# Editing a nanobody against a GntR family regulator

The target is a GntR family transcriptional regulator from Bacillota.

Target sequence: MADNFSNTQPIYLQIVQRICRQLIAQEYKPGEKLPSVRDMAVQYGVNPNTVQRVNMELERIGVIESKRGQGMFVTSDTRQLMELRERIKEEQLERFAAEMRDLGYADIEIVEHVGSYLKRSRPSAGSVGGSEGGVQ

Starting nanobody, numbered sequentially along the chain: QVQLQESGGGSVQAGGSLRLSCVASGSTSNIFFRDWYRQAPGKQRELVAGINTEGRTIYGDFVKGRFTISRDNAKNTVYLQMDSLKPEDTAVYYCAAAGILRGDDGGDYWGHGTQVTVSS

Backbone model:
């Protein structure tokens, strides 16, 4: 992933969102140790205070836990990770639907257009992405 | 959308207490965070306290156990109990509400703010 950050959002929020996506994608496993504050600061090119804010927010979300003297760990409570995925899905749906309604689409039109878009932009279904990744 | 209304600000002497309230109205189904921020003149807005829908809380370092955030779901209201107030707590206090994918400044919705003034 590129280490560039948008200028329109605070950097700590962008890092929180990236880690949340990594958790949903299972790039970190339940109970896994996260990089230290210093290592994460180096990795993202930010000061340690930014990383501490990131850890505070992830703890409040309920997906990481502090173990004194050992650092930060992904929660072992897989219900918290499943709930994170569900909440992010609902927020994305709400934003998408709101934007489409603002453009004047009726709900039935939105459903049809999403279905049509997904069909013509479908990745290779369950197979390796050979040279047939073109449009249909 | 969501509207937020703060109340409970005012003037107190150092060592005193205030309780701020933030009532939310509108469509709150995707609100996960309810937070208090403050901003003193010439300073950047900073987190005071926050609570999520499951009751997990965070506090800014300067709070040092003096403030308590709580919620009343029946009234759709979040409270900030501020005890042992100091002159450096003087600021405009804002409530904020957000989903997990928060807006540009840490909140998707903001109240108008309420002034807290602590005299020595």
């Amino acid at each position: 992933m590129a280490d560039n950050f948008s200028n329109t959002q605070p950097i700590y929020l962008q890092i929180v969102q990236r880690i949340c996506r990594q958790l949903i994608a299972q790039e970190y496993k339940p109970g896994e140790k996260l990089p230290s504050v210093r290592d994460m600061a180096v990795q993202y090119g930010v000061n340690p205070n930014t990383v501490q804010r990131v850890n505070m927010e992830l703890e409040r979300i309920g997906v990481i836990e502090s173990k004194r003297g050992q650092g930060m760990f992904v929660t072992s409570d897989t219900r918290q990770l499943m709930e994170l995925r569900e909440r992010i899905k609902e927020e994305q749906l709400e934003r998408f639907a709101a934007e489409m309604r603002d453009l004047g689409y009726a709900d039935i039109e939105i459903v049809e257009h999403v279905g049509s878009y997904l069909k013509r932009s479908r990745p290779s279904a369950g197979s390796v992405g050979g040279s047939e990744g073109g449009v249909q | 959308q969501v509207q937020l209304q703060e109340s409970g600000g005012g003037s107190v002497q150092a060592g005193g207490s205030l309780r701020l309230s933030c009532v939310a109205s509108g469509s709150t189904s995707n609100i996960f965070f309810r937070d208090w921020y403050r901003q003193a003149p010439g300073k950047q807005r900073e987190l005071v306290a926050g609570i999520n829908t499951e009751g997990r809380t965070i506090y800014g370092d300067f709070v040092k156990g003096r403030f308590t955030i709580s919620r009343d779901n029946a009234k759709n209201t979040v409270y900030l109990q501020m005890d042992s107030l100091k002159p450096e707590d003087t600021a405009v206090y804002y409530c904020a509400a957000a989903g997990i994918l928060r807006g540009d400044d840490g909140g998707d919705y903001w109240g108008h703010g309420t002034q807290v003034t602590v005299s020595s």

Every structure and every effect on binding described here is computed, and none has been measured.

## The three CDR loops

Round 1 makes two edits in CDR3, L101P and D104R. The binder's Leu101 rests against the target's Gln17, Ile88 and Gln92, with backbone hydrogen bonds to Glu91 and Arg95, while Asp104 of the binder touches the target's Thr8. The pair is expected to hurt, so the starting design remains the incumbent, the best so far. Pro101 meets the target's Gln17 and Glu91 without those hydrogen bonds, and the binder's Ile100 also loses its bond to Glu91. Arg104 bonds to the target's backbone at Thr8. Proline lacks an amide hydrogen and may distort the loop, although neither edit is tested alone.

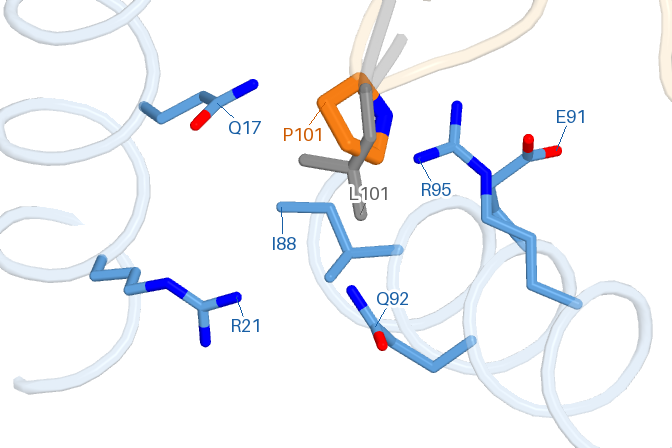
The L101P site, with the old side chain in gray, the new one in orange, and target residues including Gln17, Ile88, Glu91 and Arg95 in blue. The close-ups each come from a single predicted structure, whose polar contacts are dashed; a bond that most other predictions lack is treated as absent in the text.

Round 2 tries G50N in CDR2, where the glycine only grazes the target's Arg60. The variant ranks far lower, and the model cannot place it reliably on the target. There are no new contacts to interpret, but a reasonable guess is that this position has little room for a side chain.

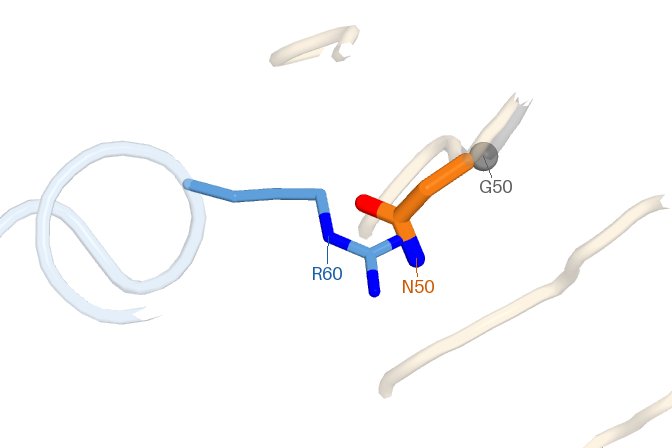
G50N beside the target's Arg60, with the variant laid onto the earlier design's pose.

Round 3 brings F32P to CDR1, replacing a ring that lies against the target's Ile61 and Arg87. The edit is predicted to be neutral and is not kept. Pro32 still meets Arg87 but no longer reaches Ile61, and the binder's Thr53 loses its hydrogen bond to the target's Arg87. The contacts do not explain why these losses are tolerated.

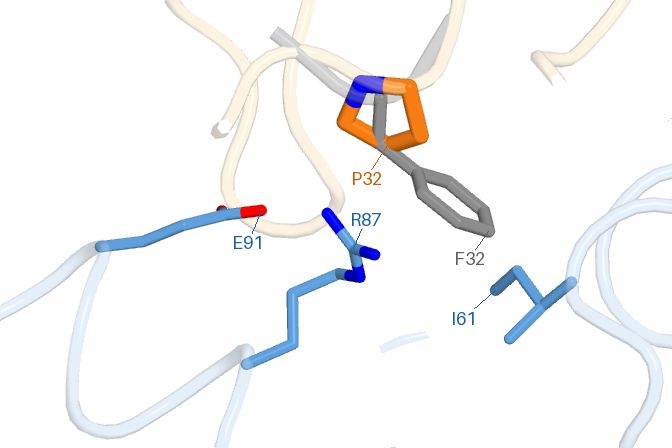
F32P with the target's Ile61, Arg87 and Glu91.

## CDR1 and CDR3 along the target's helices

Round 4 combines N30S in CDR1 with G103F in CDR3. Asn30 touches the target's Glu91 and Glu94, hydrogen bonding to the latter, and Gly103 skims the target's Gln9 and Leu13. This variant ranks about level with the incumbent, which stays. Ser30 preserves the bond to Glu94, and Phe103 settles against the target's Arg95. The CDR3 backbone gains a hydrogen bond to the target's Gln17 and loses one to Arg95, so gains and losses may cancel.

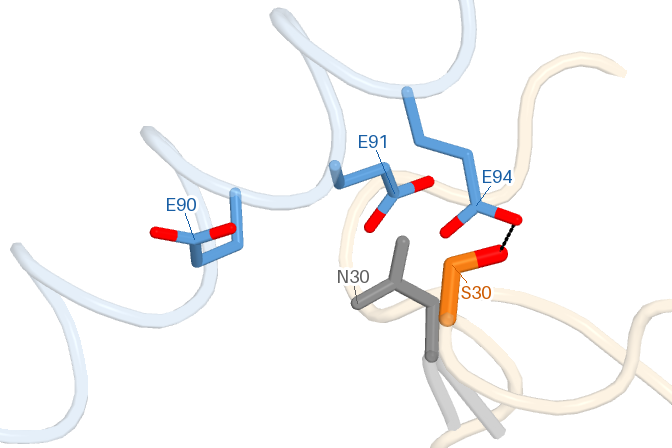
N30S with the target's Glu90, Glu91 and Glu94.

Round 5 pairs F33T in CDR1 with I100A in CDR3. Phe33 covers the target's Arg60 and Ile61, while Ile100 sits among the target's Leu84, Arg87 and Ile88 and bonds to Glu91 through its backbone. By the model, the result is far less likely to bind, and no dependable arrangement of the complex emerges. Both edits remove nonpolar bulk that probably helps seat the nanobody, but their shares of the loss cannot be separated.

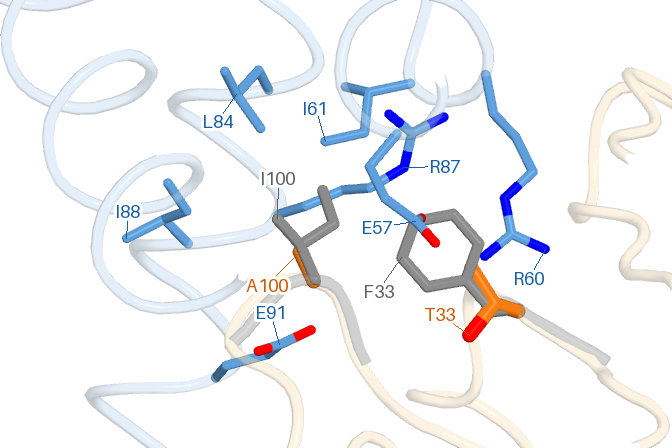
I100A and F33T, with target residues including Arg60, Ile61, Leu84 and Ile88.

Round 6 makes the single edit D104P, at the CDR3 aspartate that touches the target's Thr8. It is expected neither to help nor to hurt, and the incumbent is unchanged. Pro104 makes only glancing contact with the target's Thr8, Gln9 and Pro10, which suggests that the aspartate's charge is dispensable here.

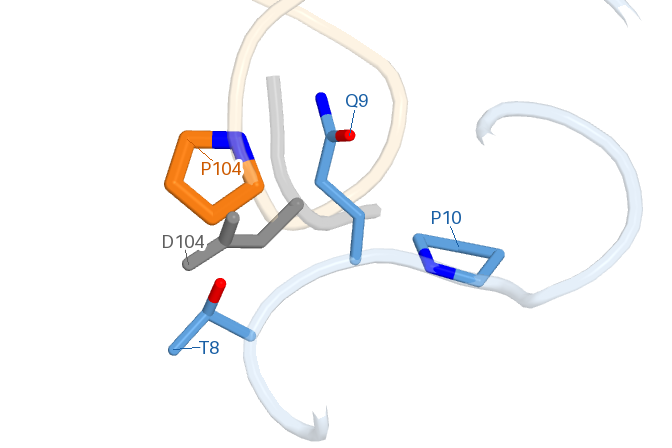
D104P with the target's Thr8, Gln9 and Pro10.

Round 7 joins N30R to G103F. As before, Asn30 contacts the target's Glu91 and Glu94, and Gly103 lies lightly against the target's Gln9 and Leu13. The pair is predicted to stabilize the complex, and both edits enter the new incumbent. Arg30 forms salt bridges with the target's Glu90 and Glu94, and Phe103 again leans on the target's Arg95.

This variant differs from that of round 4 only at position 30, so the advantage over it belongs to arginine. The two glutamates lie about one helical turn apart, and a long, positive side chain seems well suited to reaching both. Whether Phe103 is also needed is untested.

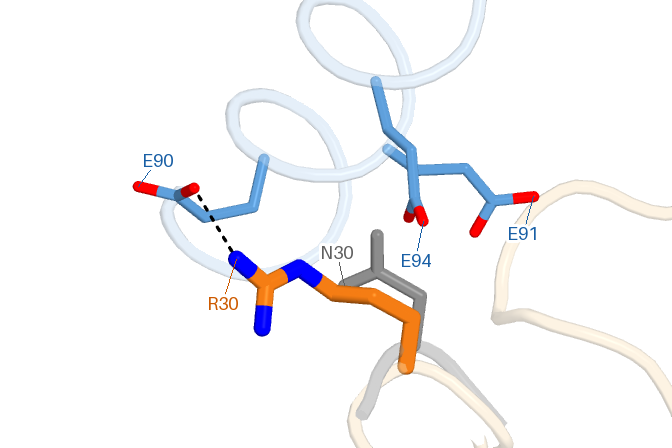
N30R with the target's Glu90, Glu91 and Glu94.

## The center of CDR3

Round 8 introduces I100D. In the incumbent, Ile100 nestles among the target's Ile61, Leu84, Arg87, Ile88 and Glu91. The edit is predicted to be strongly deleterious, and the variant's position on the target becomes uncertain. Aspartate would have to shed water to enter this largely nonpolar patch, a cost that the nearby arginine probably cannot repay.

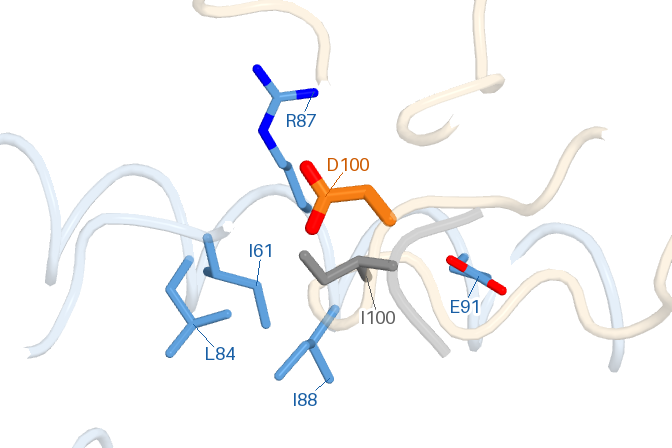
I100D laid onto the earlier design's pose, with the target's Ile61, Leu84, Arg87, Ile88 and Glu91.

Round 9 tests R102G. The binder's Arg102 forms a salt bridge with the target's Glu57, lies against Leu13, and makes backbone hydrogen bonds to Gln9 and Gln17. It also sits near two like charges, the target's Arg53 and Arg60. The variant ranks lower. Gly102 hardly reaches the target, the binder's Arg30 loses its bridge to Glu90, and Ile100 of the binder withdraws from the target's Ile61 and Leu84. Despite new polar contacts elsewhere in CDR3, the arginine's anchoring appears to be worth more than relief from repulsion.

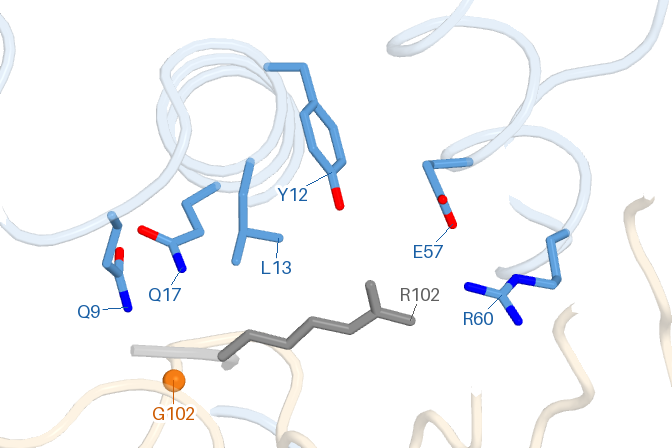
R102G with target residues including Gln9, Leu13, Gln17 and Glu57.

Round 10 applies F32Q and R102V together. Phe32 contacts the target's Ile61 and Arg87, and Arg102 spans the target's Leu13 and Glu57. These edits are expected to hurt badly. Gln32 hydrogen bonds to Arg87 but gives up Ile61, while Val102 keeps Leu13 and cannot pair with Glu57. The binder's Arg56 and Ile100 also lose contact with the target's Ile61. Losing a salt bridge while uncovering that isoleucine may explain the drop, though neither edit can be singled out.

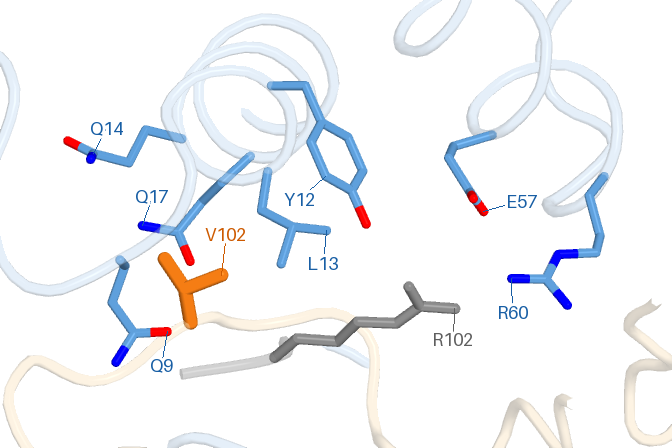
R102V with target residues including Gln9, Leu13, Gln17 and Glu57.

Round 11 couples G50P, at the CDR2 glycine next to the target's Arg60, with R102G, at the arginine paired with the target's Glu57. The design ranks far lower and has no trustworthy bound structure. R102G alone costs less in round 9, so the additional damage points to Pro50. As with asparagine, the cause may be crowding, or a backbone shape that glycine adopts more easily.

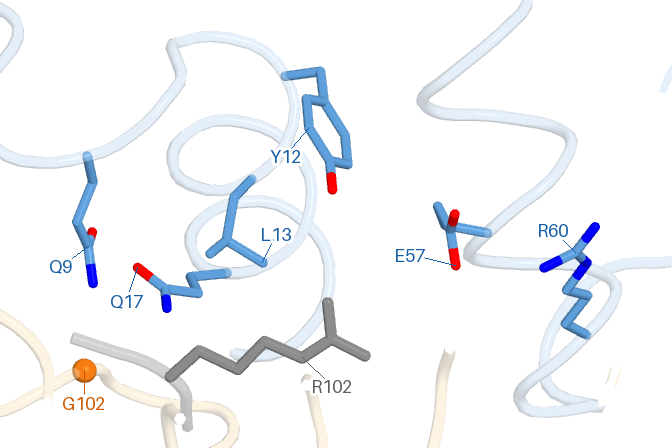
The R102G site, with target residues including Tyr12, Leu13, Glu57 and Arg60.

Round 12 reverses a charge with R102D, where the arginine lies near the target's acidic Glu57 and basic Arg53 and Arg60. The edit is predicted to destabilize the complex greatly. Asp102 abandons the old contacts for a salt bridge with the target's Arg95, and the binder's Arg30 loses its bridges to the target's Glu90 and Glu94. Repulsion from Glu57 may redirect the loop, so that a new salt bridge comes at the expense of established ones.

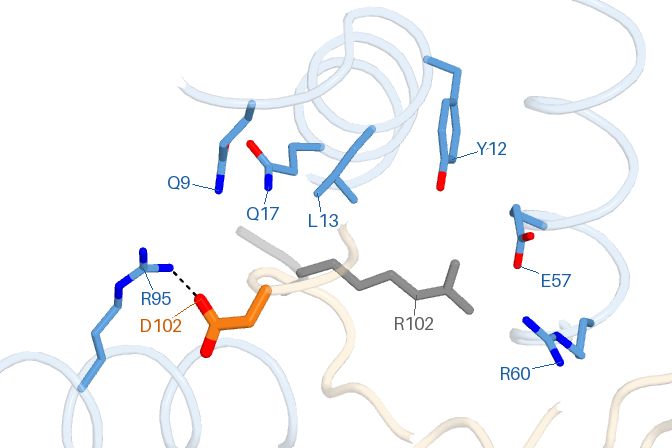
R102D with target residues including Leu13, Glu57, Arg60 and Arg95.

## Around the target's Arg60 and the rim of the interface

Round 13 makes R34Y in CDR1 and G106R in CDR3. The old residues only brush the target, at Arg60 and Leu13 respectively. By the model, binding is about as likely as before, and neither edit is carried forward. Tyr34 stays at the fringe of the target's Arg60, and Arg106 finds no lasting partner. Both positions probably engage the target too little for these changes to matter.

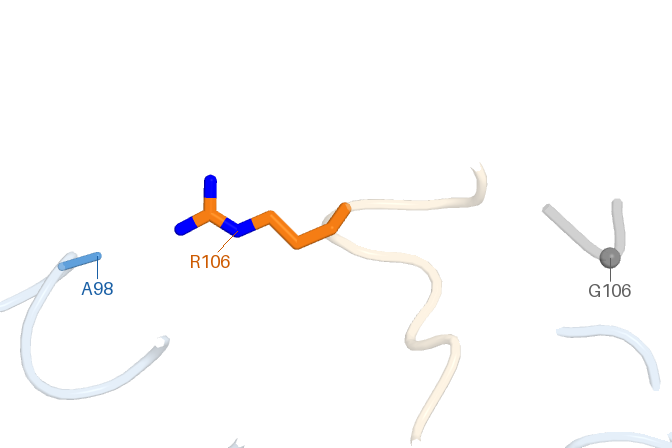
G106R and the target's Ala98, with the old binder laid onto the new pose.

Round 14 tries F32V, exchanging the ring against the target's Ile61 and Arg87 for a short, branched side chain. This is predicted to be deleterious. Val32 makes only faint contact with the target's Arg87 and Glu91. Reduced size cannot be the whole explanation, since proline also loses Ile61 and is tolerated in the starting design. Backbone preference might distinguish them, but the contacts leave the question open.

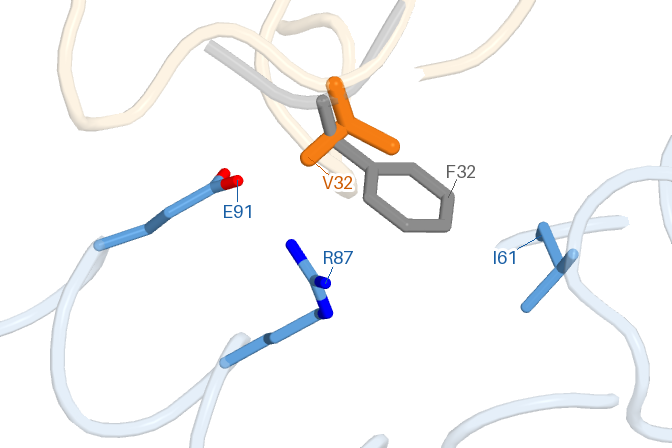
F32V with the target's Ile61, Arg87 and Glu91.

Round 15 makes N52S in CDR2, where the asparagine rests on the target's Arg60 and hydrogen bonds to its backbone. The variant ranks higher and becomes the incumbent. Ser52 scarcely touches Arg60, and no new interaction appears, although the binder's Asp108 is no longer close to the like charge of the target's Glu91. Less crowding or less repulsion could contribute, but the contacts offer no clear explanation.

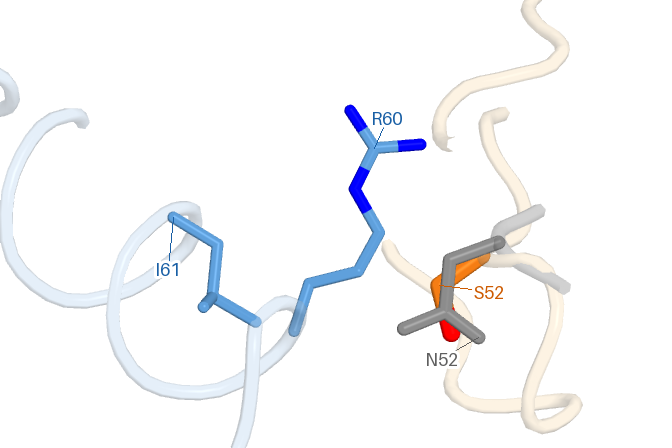
N52S with the target's Arg60 and Ile61.

Round 16 tests D104L in CDR3, where the incumbent's aspartate has no persistent contact with the target. The edit is expected to hurt. Leu104 gains contact with the target's Pro10, but the binder's Leu101 leaves Gln92, and Arg102 of the binder loses its backbone bonds to the target's Gln9 and Gln17. Since proline is tolerated at 104 in round 6, the likelier cause is leucine pulling the loop out of position, rather than the missing charge.

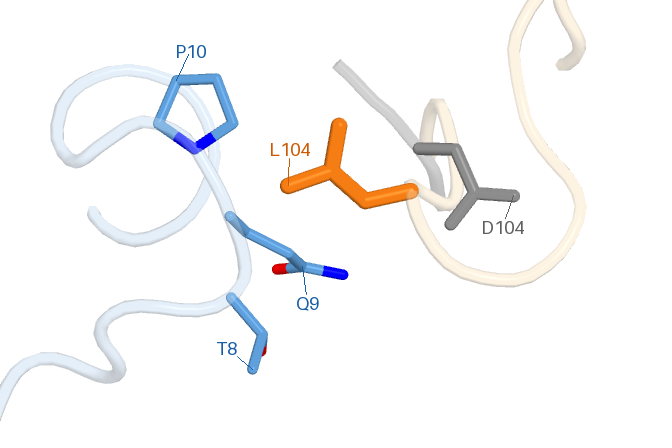
D104L with the target's Thr8, Gln9 and Pro10.

Round 17 brings R56I to CDR2, replacing an arginine that stretches along the target's Arg60 and Gly62. The model finds this variant much less likely to bind. Ile56 contacts the target's Glu59 and Arg60 but misses Gly62. Arginine's reach or charge may matter here, yet the contacts do not account for so large a drop, especially as the binder's Ser52 and Leu101 both gain hydrogen bonds.

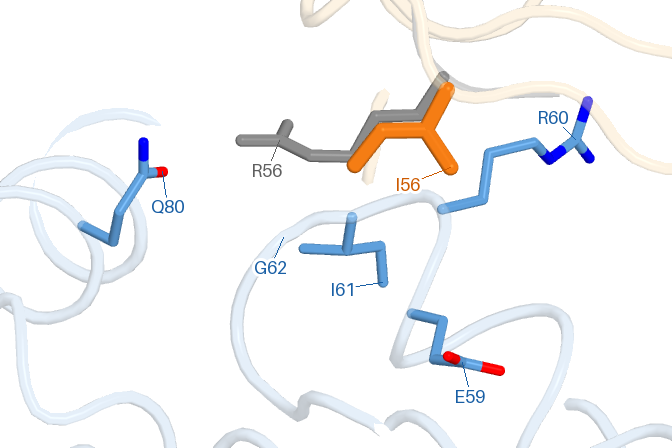
R56I with the target's Glu59, Arg60, Ile61, Gly62 and Gln80.

Round 18 makes D105Q, at a CDR3 aspartate that skims the target's Pro10 and Leu13. The edit is predicted to be neutral, and the incumbent stands. Gln105 retains only a light touch on Pro10, as might be expected of a peripheral residue whose charge contributes little.

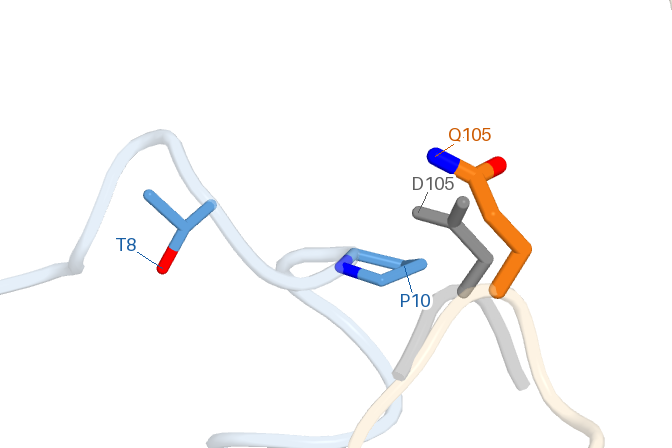
D105Q with the target's Thr8 and Pro10.

## The interface as a whole

The best design is the incumbent from round 15, carrying N30R, N52S and G103F. It ranks far higher than the starting nanobody, and its interface is predicted with moderate confidence.

Final sequence: QVQLQESGGGSVQAGGSLRLSCVASGSTSRIFFRDWYRQAPGKQRELVAGISTEGRTIYGDFVKGRFTISRDNAKNTVYLQMDSLKPEDTAVYYCAAAGILRFDDGGDYWGHGTQVTVSS

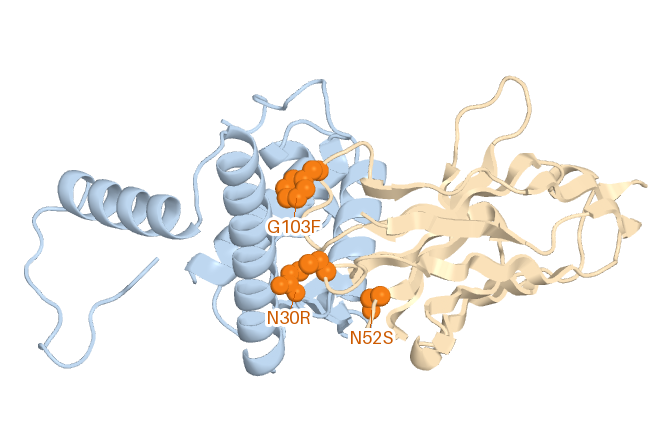
The whole final complex, with the target in pale blue, the binder in pale orange, and side chains that differ from the start as orange spheres.

The predictions favor a binder that covers the target's nonpolar patch and pairs with the charges around it. The binder's Ile100 supplies hydrophobic bulk against the target's Ile61, Leu84 and Ile88, supported by Phe32, Phe33 and Leu101 of the binder. The evidence is most direct at position 100. Phe33 and Leu101 are changed only alongside other residues, and position 32 tolerates proline but fares worse with valine.

For the charged surface, the predictions favor arginine at binder position 30, facing the target's Glu90 and Glu94, and at 102, facing Glu57. The target's Arg60 is met by a salt bridge from the binder's Asp35, which no round tests. In nearby CDR2, the model prefers glycine at 50, serine over asparagine at 52, and arginine over isoleucine at 56. The binder's Phe103 fits against the target's Arg95, though its own benefit is unproven.

The changes to avoid, by these predictions, are a negative charge at binder position 100 or 102, added bulk at 50, and shortening of Arg56 or Arg102. Binder positions 34, 104, 105 and 106 accept some substitutions without gain, but leucine at 104 is disfavored. A new contact at the rim seems a poor trade when it disturbs the backbone hydrogen bonds and salt bridges that hold CDR3 against the target.